# A nanobody against a BrnT family toxin, mutation by mutation

The surface this nanobody covers lies on a BrnT family toxin from Pseudomonadota. A loop runs into a strand with accessible backbone groups, flanked by helical phenylalanines and scattered charges.

The target: MGPALKFDWDDDKASSNVAKHGIGFEYAVRVFLDADRVDFDVSRSEDGEERRKTVGMIEQRLFAVVYTERPSSIRIISARRCNGKEQRRYGTFQA

The starting nanobody: QVQLVESGGGLVQAGGSLTLSCVASGRTFLANAMGWFRQAPGKEREFVAAIRTRDGRTNYADSVKGRFTISRDDAKNTVYLQMNSLKPEETAVYYCAAGSNLRQLIRGEGGLYWGQGTQVTVSS

Predicted starting complex, target first:
Amino acid sequence: MGPALKFDWDDDKASSNVAKHGIGFEYAVRVFLDADRVDFDVSRSEDGEERRKTVGMIEQRLFAVVYTERPSSIRIISARRCNGKEQRRYGTFQA
Amino acid sequence: QVQLVESGGGLVQAGGSLTLSCVASGRTFLANAMGWFRQAPGKEREFVAAIRTRDGRTNYADSVKGRFTISRDDAKNTVYLQMNSLKPEETAVYYCAAGSNLRQLIRGEGGLYWGQGTQVTVSS
């Protein structure tokens, strides 16, 4: 791992994510260690900033993590287990 | 963000050679693959070559196999494209690209980081 990574998030969104999906953001950031993860642009005009989704593996399970890049950090917005479409897309890019 | 800066473009006679360089900076850990695309005037951007950063696996467009070589200097976060036996139809702006996944990069799908491009002109 190169220089230290800074991840941050809104604490209320992190709590809500655990309530909804059972996944903490501190666990979810491990998707960035998957060198085969697949990134998508998921920005919407109302967001006011670019949003990206990465689909990657943690401990043999696939997760979809929505994030945005800020000057000093990667901000985590949501995290959940992948749906069937995301799992198939991930498989499409493996060789 | 991953920033990509290309260099090495220029004018060369058909049959000649040219080496392009692309230096990556910023959050380079986000880039697990780097490569090259090109866009000729009035044409769609097309894939040229890619390299996976962890093990150096390469992939080439059929039109350049045997003539172009992609390589990487890990210490410098730099990717090179050696272009030999250049043809006039290879006149284009060459773009460096970086992505989280080699196969996604090859397909040119969304989620890639792009350089601003360097002009290559091959005179007949």

All structures and outcomes here are computed predictions, untested by experiment. Numbering runs sequentially along each chain, not by an antibody scheme.

Initially, the binder's CDR1 lies against target Phe32, Ala35 and Ile74, CDR2 reaches target Asp36, and CDR3 follows target Asp36 to Asp39 and covers Phe93. Every mutation is in the binder, and each step starts from the best design so far, the current lead.

## Arg27Trp/Ser100Asp/Arg103Tyr

Should this variant bind worse than the starting design? Yes, far worse by prediction, so it is dropped. Binder Arg27 had a salt bridge to target Glu69 and hydrogen bonds to nearby backbone, a network tryptophan cannot reproduce. Binder Ser100 bonded to the backbone of target Arg37 and Asp39, while Arg103 lay against target Phe93 and Ala95. No reliable complex emerges, and no single mutation can be blamed.

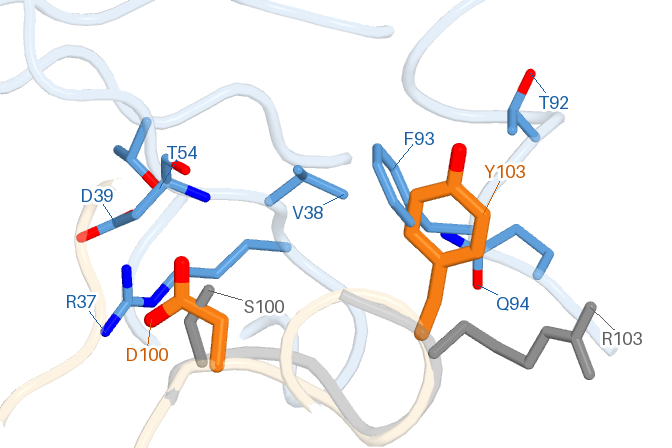
Ser100Asp/Arg103Tyr overlaid on the earlier pose near target Arg37, Asp39 and Phe93, with old side chains gray, new ones orange and target residues blue. Here and below, any dashes link polar atoms that lie close in one sampled model; a bond that most other predictions lack is treated as absent in the text.

## Ala31Ile

Does Ala31Ile raise predicted binding? It does, greatly, and becomes the current lead. Neither side chain at this CDR1 position steadily touches the target. Elsewhere, binder Phe29 gains packing on target Phe7 and binder Gly111 a backbone hydrogen bond with target Asp39, while other contacts fade. Isoleucine may steady the loop, but the contacts do not explain so large a gain.

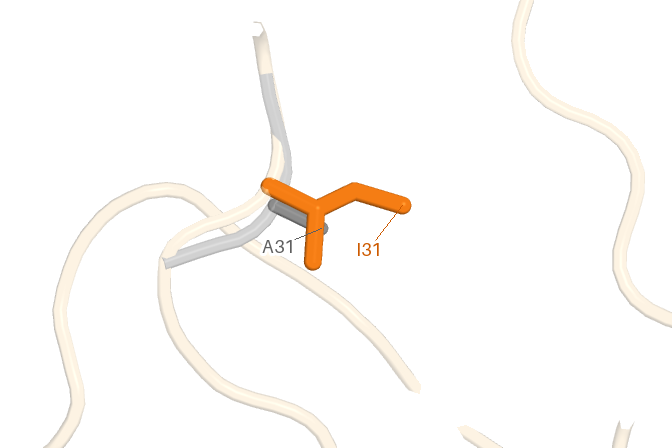
Ala31Ile, with no target residue close enough to draw.

## Arg107Ser/Tyr113Phe

Is this CDR3 pair likely to harm binding? No, it is likely neutral, and the current lead stays. Ser107 only grazes target Phe93, where arginine had packed. Phe113 still rests on target Arg52 but, lacking a hydroxyl, loses the hydrogen bond to target Glu69. Both lost interactions appear dispensable.

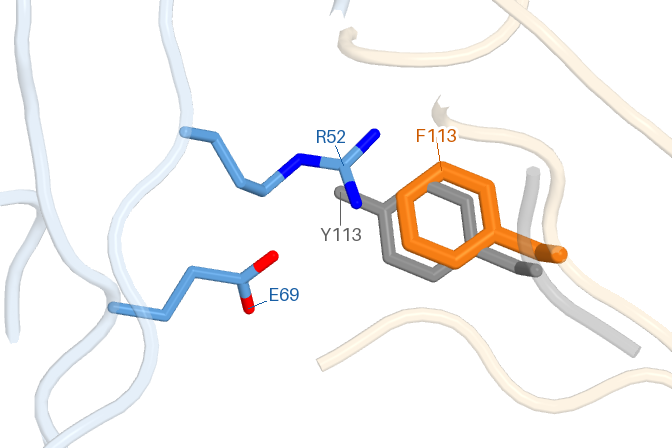
Tyr113Phe beside target Arg52 and Glu69.

## Asn101Phe/Arg107Tyr/Glu109Gln

Is complex formation favored or disfavored by these mutations? Strongly disfavored in the model, which finds no dependable pose, so they are discarded. All three CDR3 residues had packed against target Phe93, and Asn101 also hydrogen-bonded to the backbone of target Asp36 and Phe93. A phenyl ring cannot replace that amide's bonds, a plausible but unisolated cause.

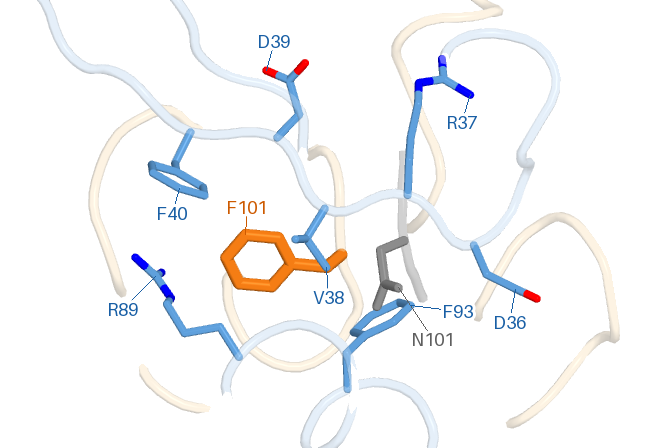
Asn101Phe among target Asp36, Arg37, Val38 and Phe93.

## Asn32Tyr/Gln104Met

Should this pair bind worse than the current lead? Yes, it is predicted to, and is set aside. In CDR1, Tyr32 keeps packing on target Ala35 but moves its hydrogen bond from that residue's backbone to target Phe32. In CDR3, Met104 adds target Phe40 to its packing on Val38 and Phe93, yet loses the bond to the Asp39 backbone. Extra nonpolar contact may not repay that loss, though either mutation could be responsible.

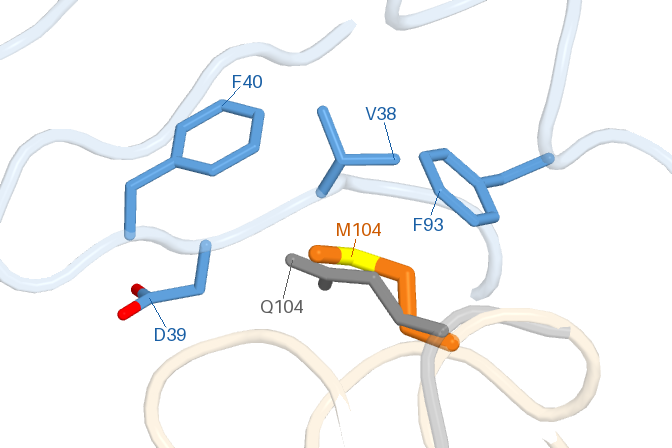
Gln104Met beside target Val38, Asp39, Phe40 and Phe93.

## Ser100Thr/Gln104Arg/Tyr113Gly

Does this trio raise predicted binding? It doesn't; it lowers it sharply and is rejected, with no trustworthy pose to inspect. Binder Ser100 and Gln104 had bonded to the backbone of target Arg37 and Asp39, where larger side chains may crowd the strand. Glycine also removes the ring that rested on target Arg52 and Glu69.

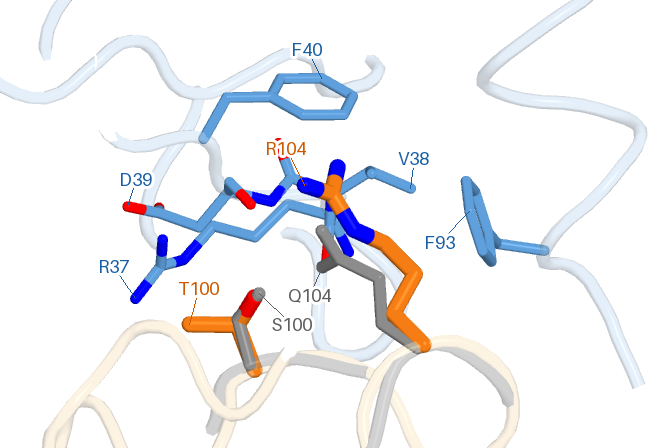
Ser100Thr/Gln104Arg overlaid on the earlier pose near target Arg37, Val38, Asp39 and Phe93.

## Arg52Lys/Thr53Leu

Is this CDR2 pair likely to be harmful? No, it is likely beneficial, and becomes the current lead. Binder Arg52 only brushed target Asp36 and Ala95. Lys52 packs on target Ala35 and takes over the salt bridge to Asp36 from binder Arg54. Position 53 has no steady contact before or after. Lysine may place the charge better, but leucine's share is unknown.

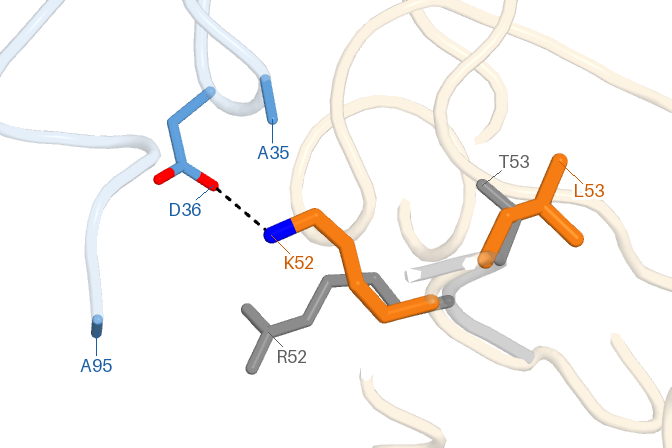
Arg52Lys/Thr53Leu near target Ala35, Asp36 and Ala95.

## Arg54Ser/Gly99Ala

Do these mutations favor or disfavor the complex? They are predicted to disfavor it and are not kept. Neither position, in CDR2 and CDR3 respectively, holds a steady target contact in either design. Binder Lys52 loses its packing on target Ala35, but new hydrogen bonds appear elsewhere, so the contacts leave the decline unexplained.

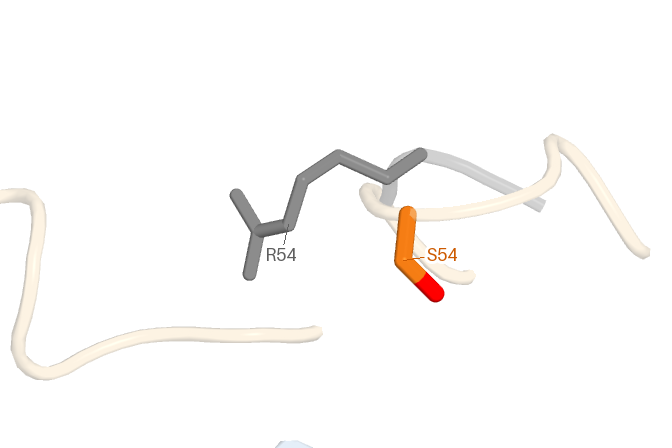
Arg54Ser, with no target residue near enough to show.

## Arg54Ser/Ser100Ala/Arg107Gln

Should this variant bind worse than the current lead? No, about the same by prediction, so the lead stands. Ser54 now brushes target Ala35, and Gln107 keeps only a faint touch on target Phe93. Ala100 still packs on target Arg37, whose backbone now bonds to binder Asn101 instead of Ser100. Since Arg54Ser is tolerated here, suspicion for the previous decline falls on Gly99Ala, which may restrict the loop's backbone.

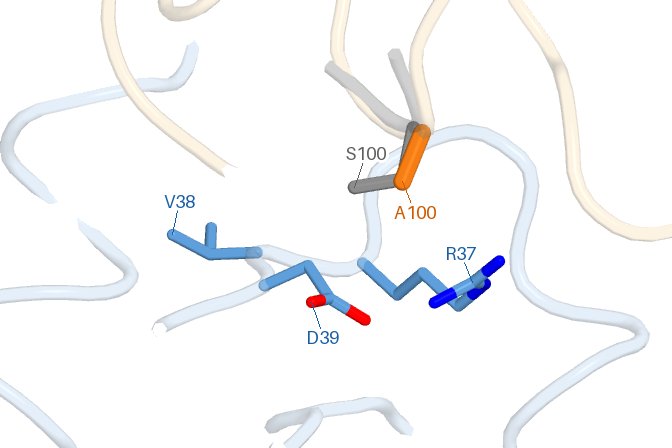
Ser100Ala beside target Arg37, Val38 and Asp39.

## Ser100Ala

Does Ser100Ala alone raise predicted binding? It doesn't; binding is flat, and the mutation is not adopted here. Again the packing on target Arg37 survives, and binder Asn101 picks up the backbone hydrogen bond. The serine hydroxyl seems expendable, perhaps because its neighbor covers for it.

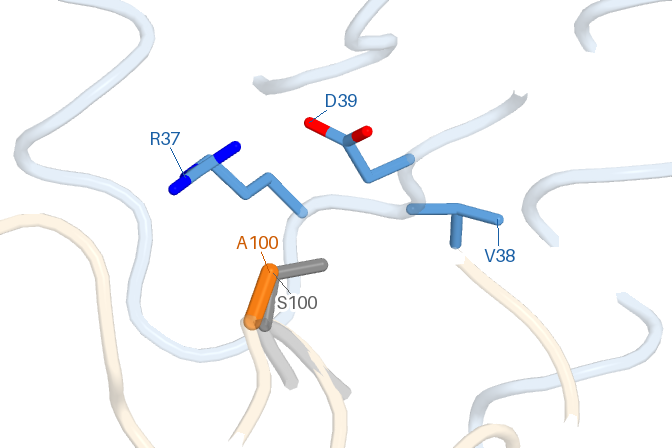
Ser100Ala on its own, near target Arg37, Val38 and Asp39.

## Arg57Thr/Glu109Asp/Leu112Tyr

Are these mutations likely to hurt binding? No, they are likely neutral, and the current lead is unchanged. Thr57 gives up only faint contacts with target Asp36 and Ala95, and neither residue at binder position 112 steadily meets the target. The shorter Asp109 keeps packing on target Phe93 but loses the salt bridge to target Arg89, which therefore looks inessential.

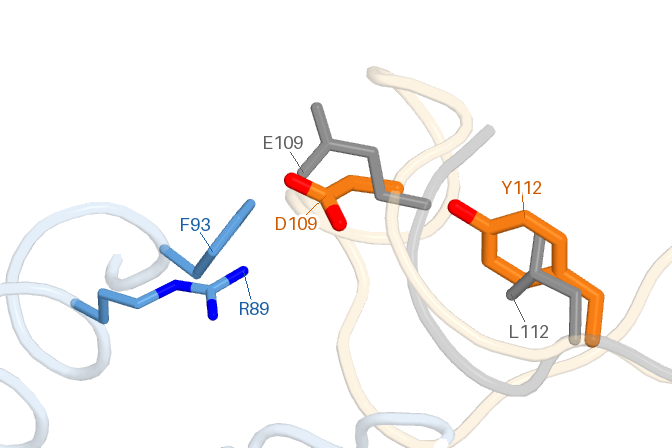
Glu109Asp/Leu112Tyr with target Arg89 and Phe93.

## Leu30Lys/Ser100Trp/Gly111Glu

Is the complex favored or disfavored here? Heavily disfavored in the prediction, with no settled pose, so the variant is dropped. Lysine brings charge to where binder Leu30 packed on target Phe32 and Ile74. Tryptophan brings bulk to where serine fitted against target Arg37. Glutamate replaces a glycine whose backbone bonded to target Arg52. Any of these could contribute.

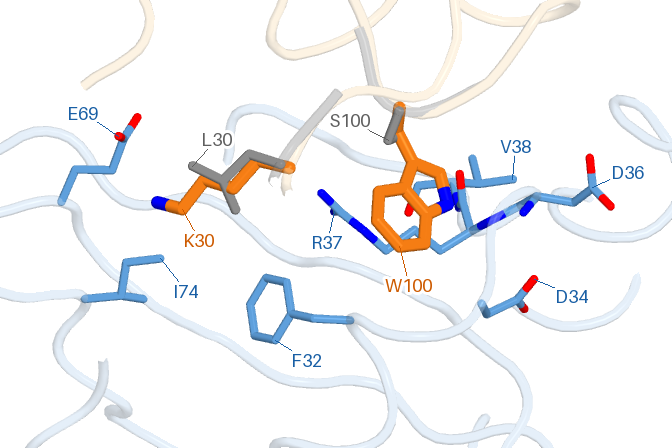
Ser100Trp/Leu30Lys overlaid on the earlier pose near target Phe32, Arg37 and Ile74.

## Gly111Gln/Tyr113Phe

Should this pair bind worse than the current lead? No, predicted binding is similar, and the lead remains. In place of glycine's backbone bond to target Arg52, Gln111 packs on target Asp39 and Arg52 and hydrogen-bonds to Tyr67 and Glu69. Phe113 loses tyrosine's hydrogen bond and packing, merely skimming target Glu69. Gains and losses may cancel, but position 111 evidently has room for a side chain.

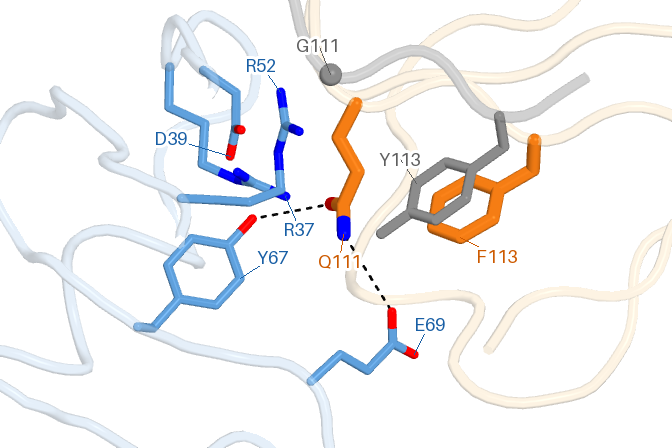
Gly111Gln/Tyr113Phe beside target Asp39, Arg52, Tyr67 and Glu69.

## Gln104Glu

Does Gln104Glu raise predicted binding? It doesn't; it lowers it, so glutamine stays. Glu104 keeps target Val38 and gains a salt bridge to target Arg89, but loses the packing on Phe93 and the hydrogen bond to the Asp39 backbone. Binder Asn101 also loses its bond to target Phe93, and binder Arg107 ends up near the like charge of target Arg89. As with methionine, the missing amide donor is a likely cost.

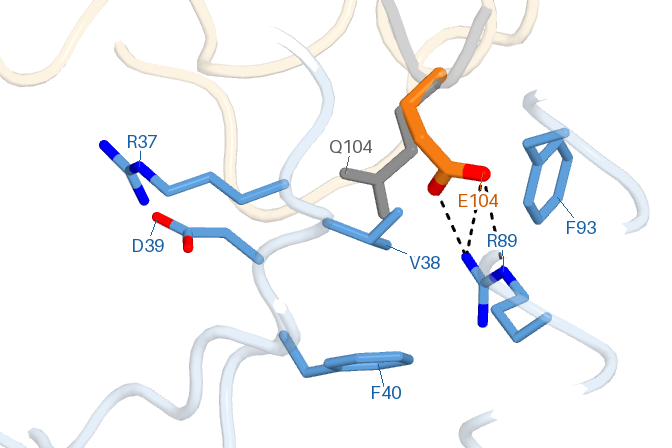
Gln104Glu among target Val38, Asp39, Arg89 and Phe93.

## Asn101Leu/Arg103Val

Is this pair likely to be harmful? Yes, likely very harmful, and it is discarded without yielding a credible pose. Leucine cannot make binder Asn101's hydrogen bonds to the backbone of target Asp36 and Phe93, and valine may be too short to cover target Phe93 and Ala95 as arginine did. Both nonpolar replacements at 101 accompany steep declines, though neither comes alone.

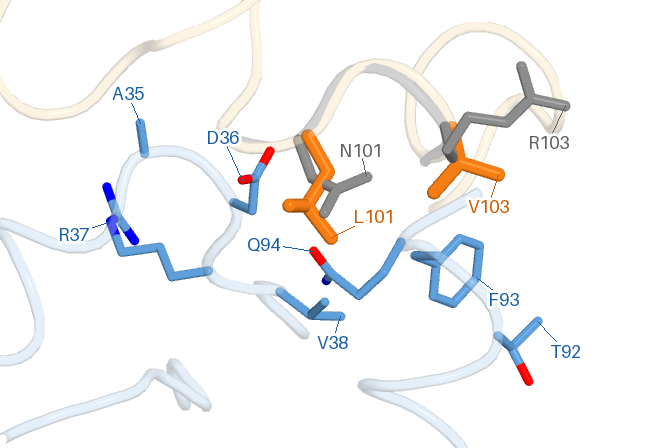
Asn101Leu/Arg103Val overlaid on the earlier pose near target Asp36, Arg37 and Phe93.

## Phe29Leu/Ser100Asn/Tyr113Ile

Do these mutations favor or disfavor the complex? The model strongly disfavors it and offers no reliable pose, so the current lead stays. The ring of binder Phe29 had packed on target Lys6, Phe7 and Ile74, and that of Tyr113 on target Arg52 and Glu69. Both rings go while position 100 grows beside target Arg37, so lost packing and crowding are both possible.

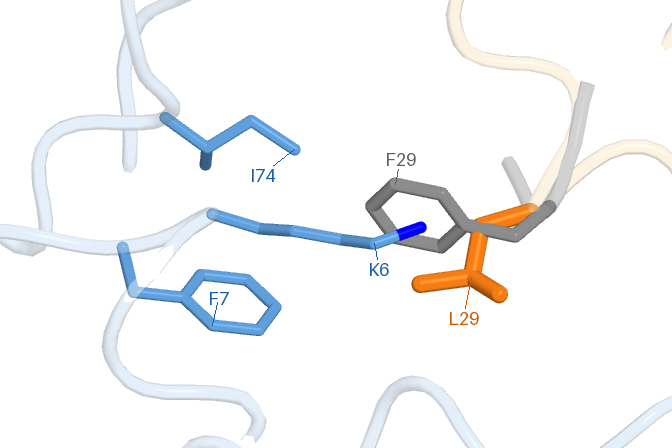
Phe29Leu overlaid on the earlier pose near target Lys6, Phe7 and Ile74.

## Ser100Ala/Arg107Gln/Gly111Ile

Should this variant bind worse than the current lead? No, it is predicted to bind better, and takes the lead. Ala100 again packs on target Arg37, binder Asn101 supplies the backbone bond, and Gln107 grazes target Phe93. Ile111 trades glycine's backbone bond to target Arg52 for a light touch, while binder Leu112 now packs on that arginine. The first two mutations appeared in neutral steps, which points to Ile111, perhaps by repositioning the loop, but no variant isolates it.

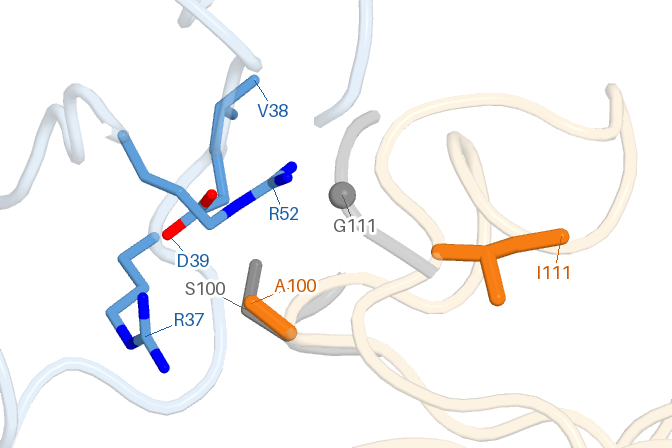
Ser100Ala/Gly111Ile near target Arg37, Val38, Asp39 and Arg52.

## The design and its target

The best design overall carries Ala31Ile/Arg52Lys/Thr53Leu/Ser100Ala/Arg107Gln/Gly111Ile. Its interface is modelled with confidence, and it is predicted to bind far better than the start.

Its sequence: QVQLVESGGGLVQAGGSLTLSCVASGRTFLINAMGWFRQAPGKEREFVAAIKLRDGRTNYADSVKGRFTISRDDAKNTVYLQMNSLKPEETAVYYCAAGANLRQLIQGEGILYWGQGTQVTVSS

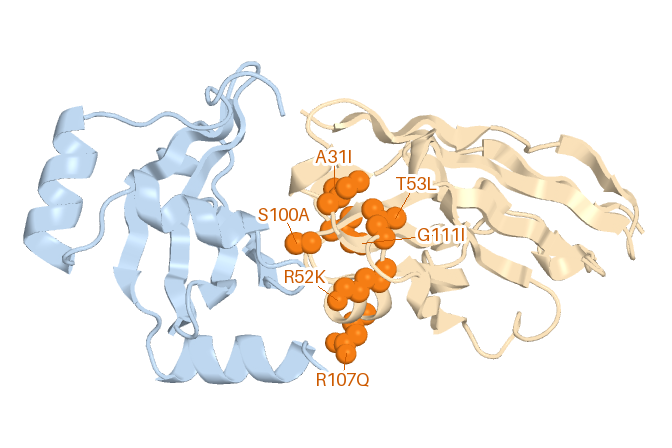
The final complex, with the target pale blue, the binder pale orange and side chains that differ from the start as orange spheres.

The predictions favor a binder that hydrogen-bonds to the target's backbone from Asp36 to Asp39 and covers Phe93. That suggests neutral amides at binder 101 and 104, a long side chain at 103, and serine or alanine at 100. In CDR1, they favor isoleucine at 31 and support keeping Arg27 against target Glu69, with hydrophobic Phe29 and Leu30 against target Phe7, Phe32 and Ile74. Lys52 facing target Asp36, alongside Leu53, also fares well, as does Ile111 in combination. Binder 113 seems to want an aromatic ring, while 107 tolerates smaller polar residues.

The clearest thing to avoid is glutamate at 104, despite its salt bridge. Larger residues at 100, nonpolar ones at 101 and alanine at 99 also look risky, though each is seen only alongside other mutations.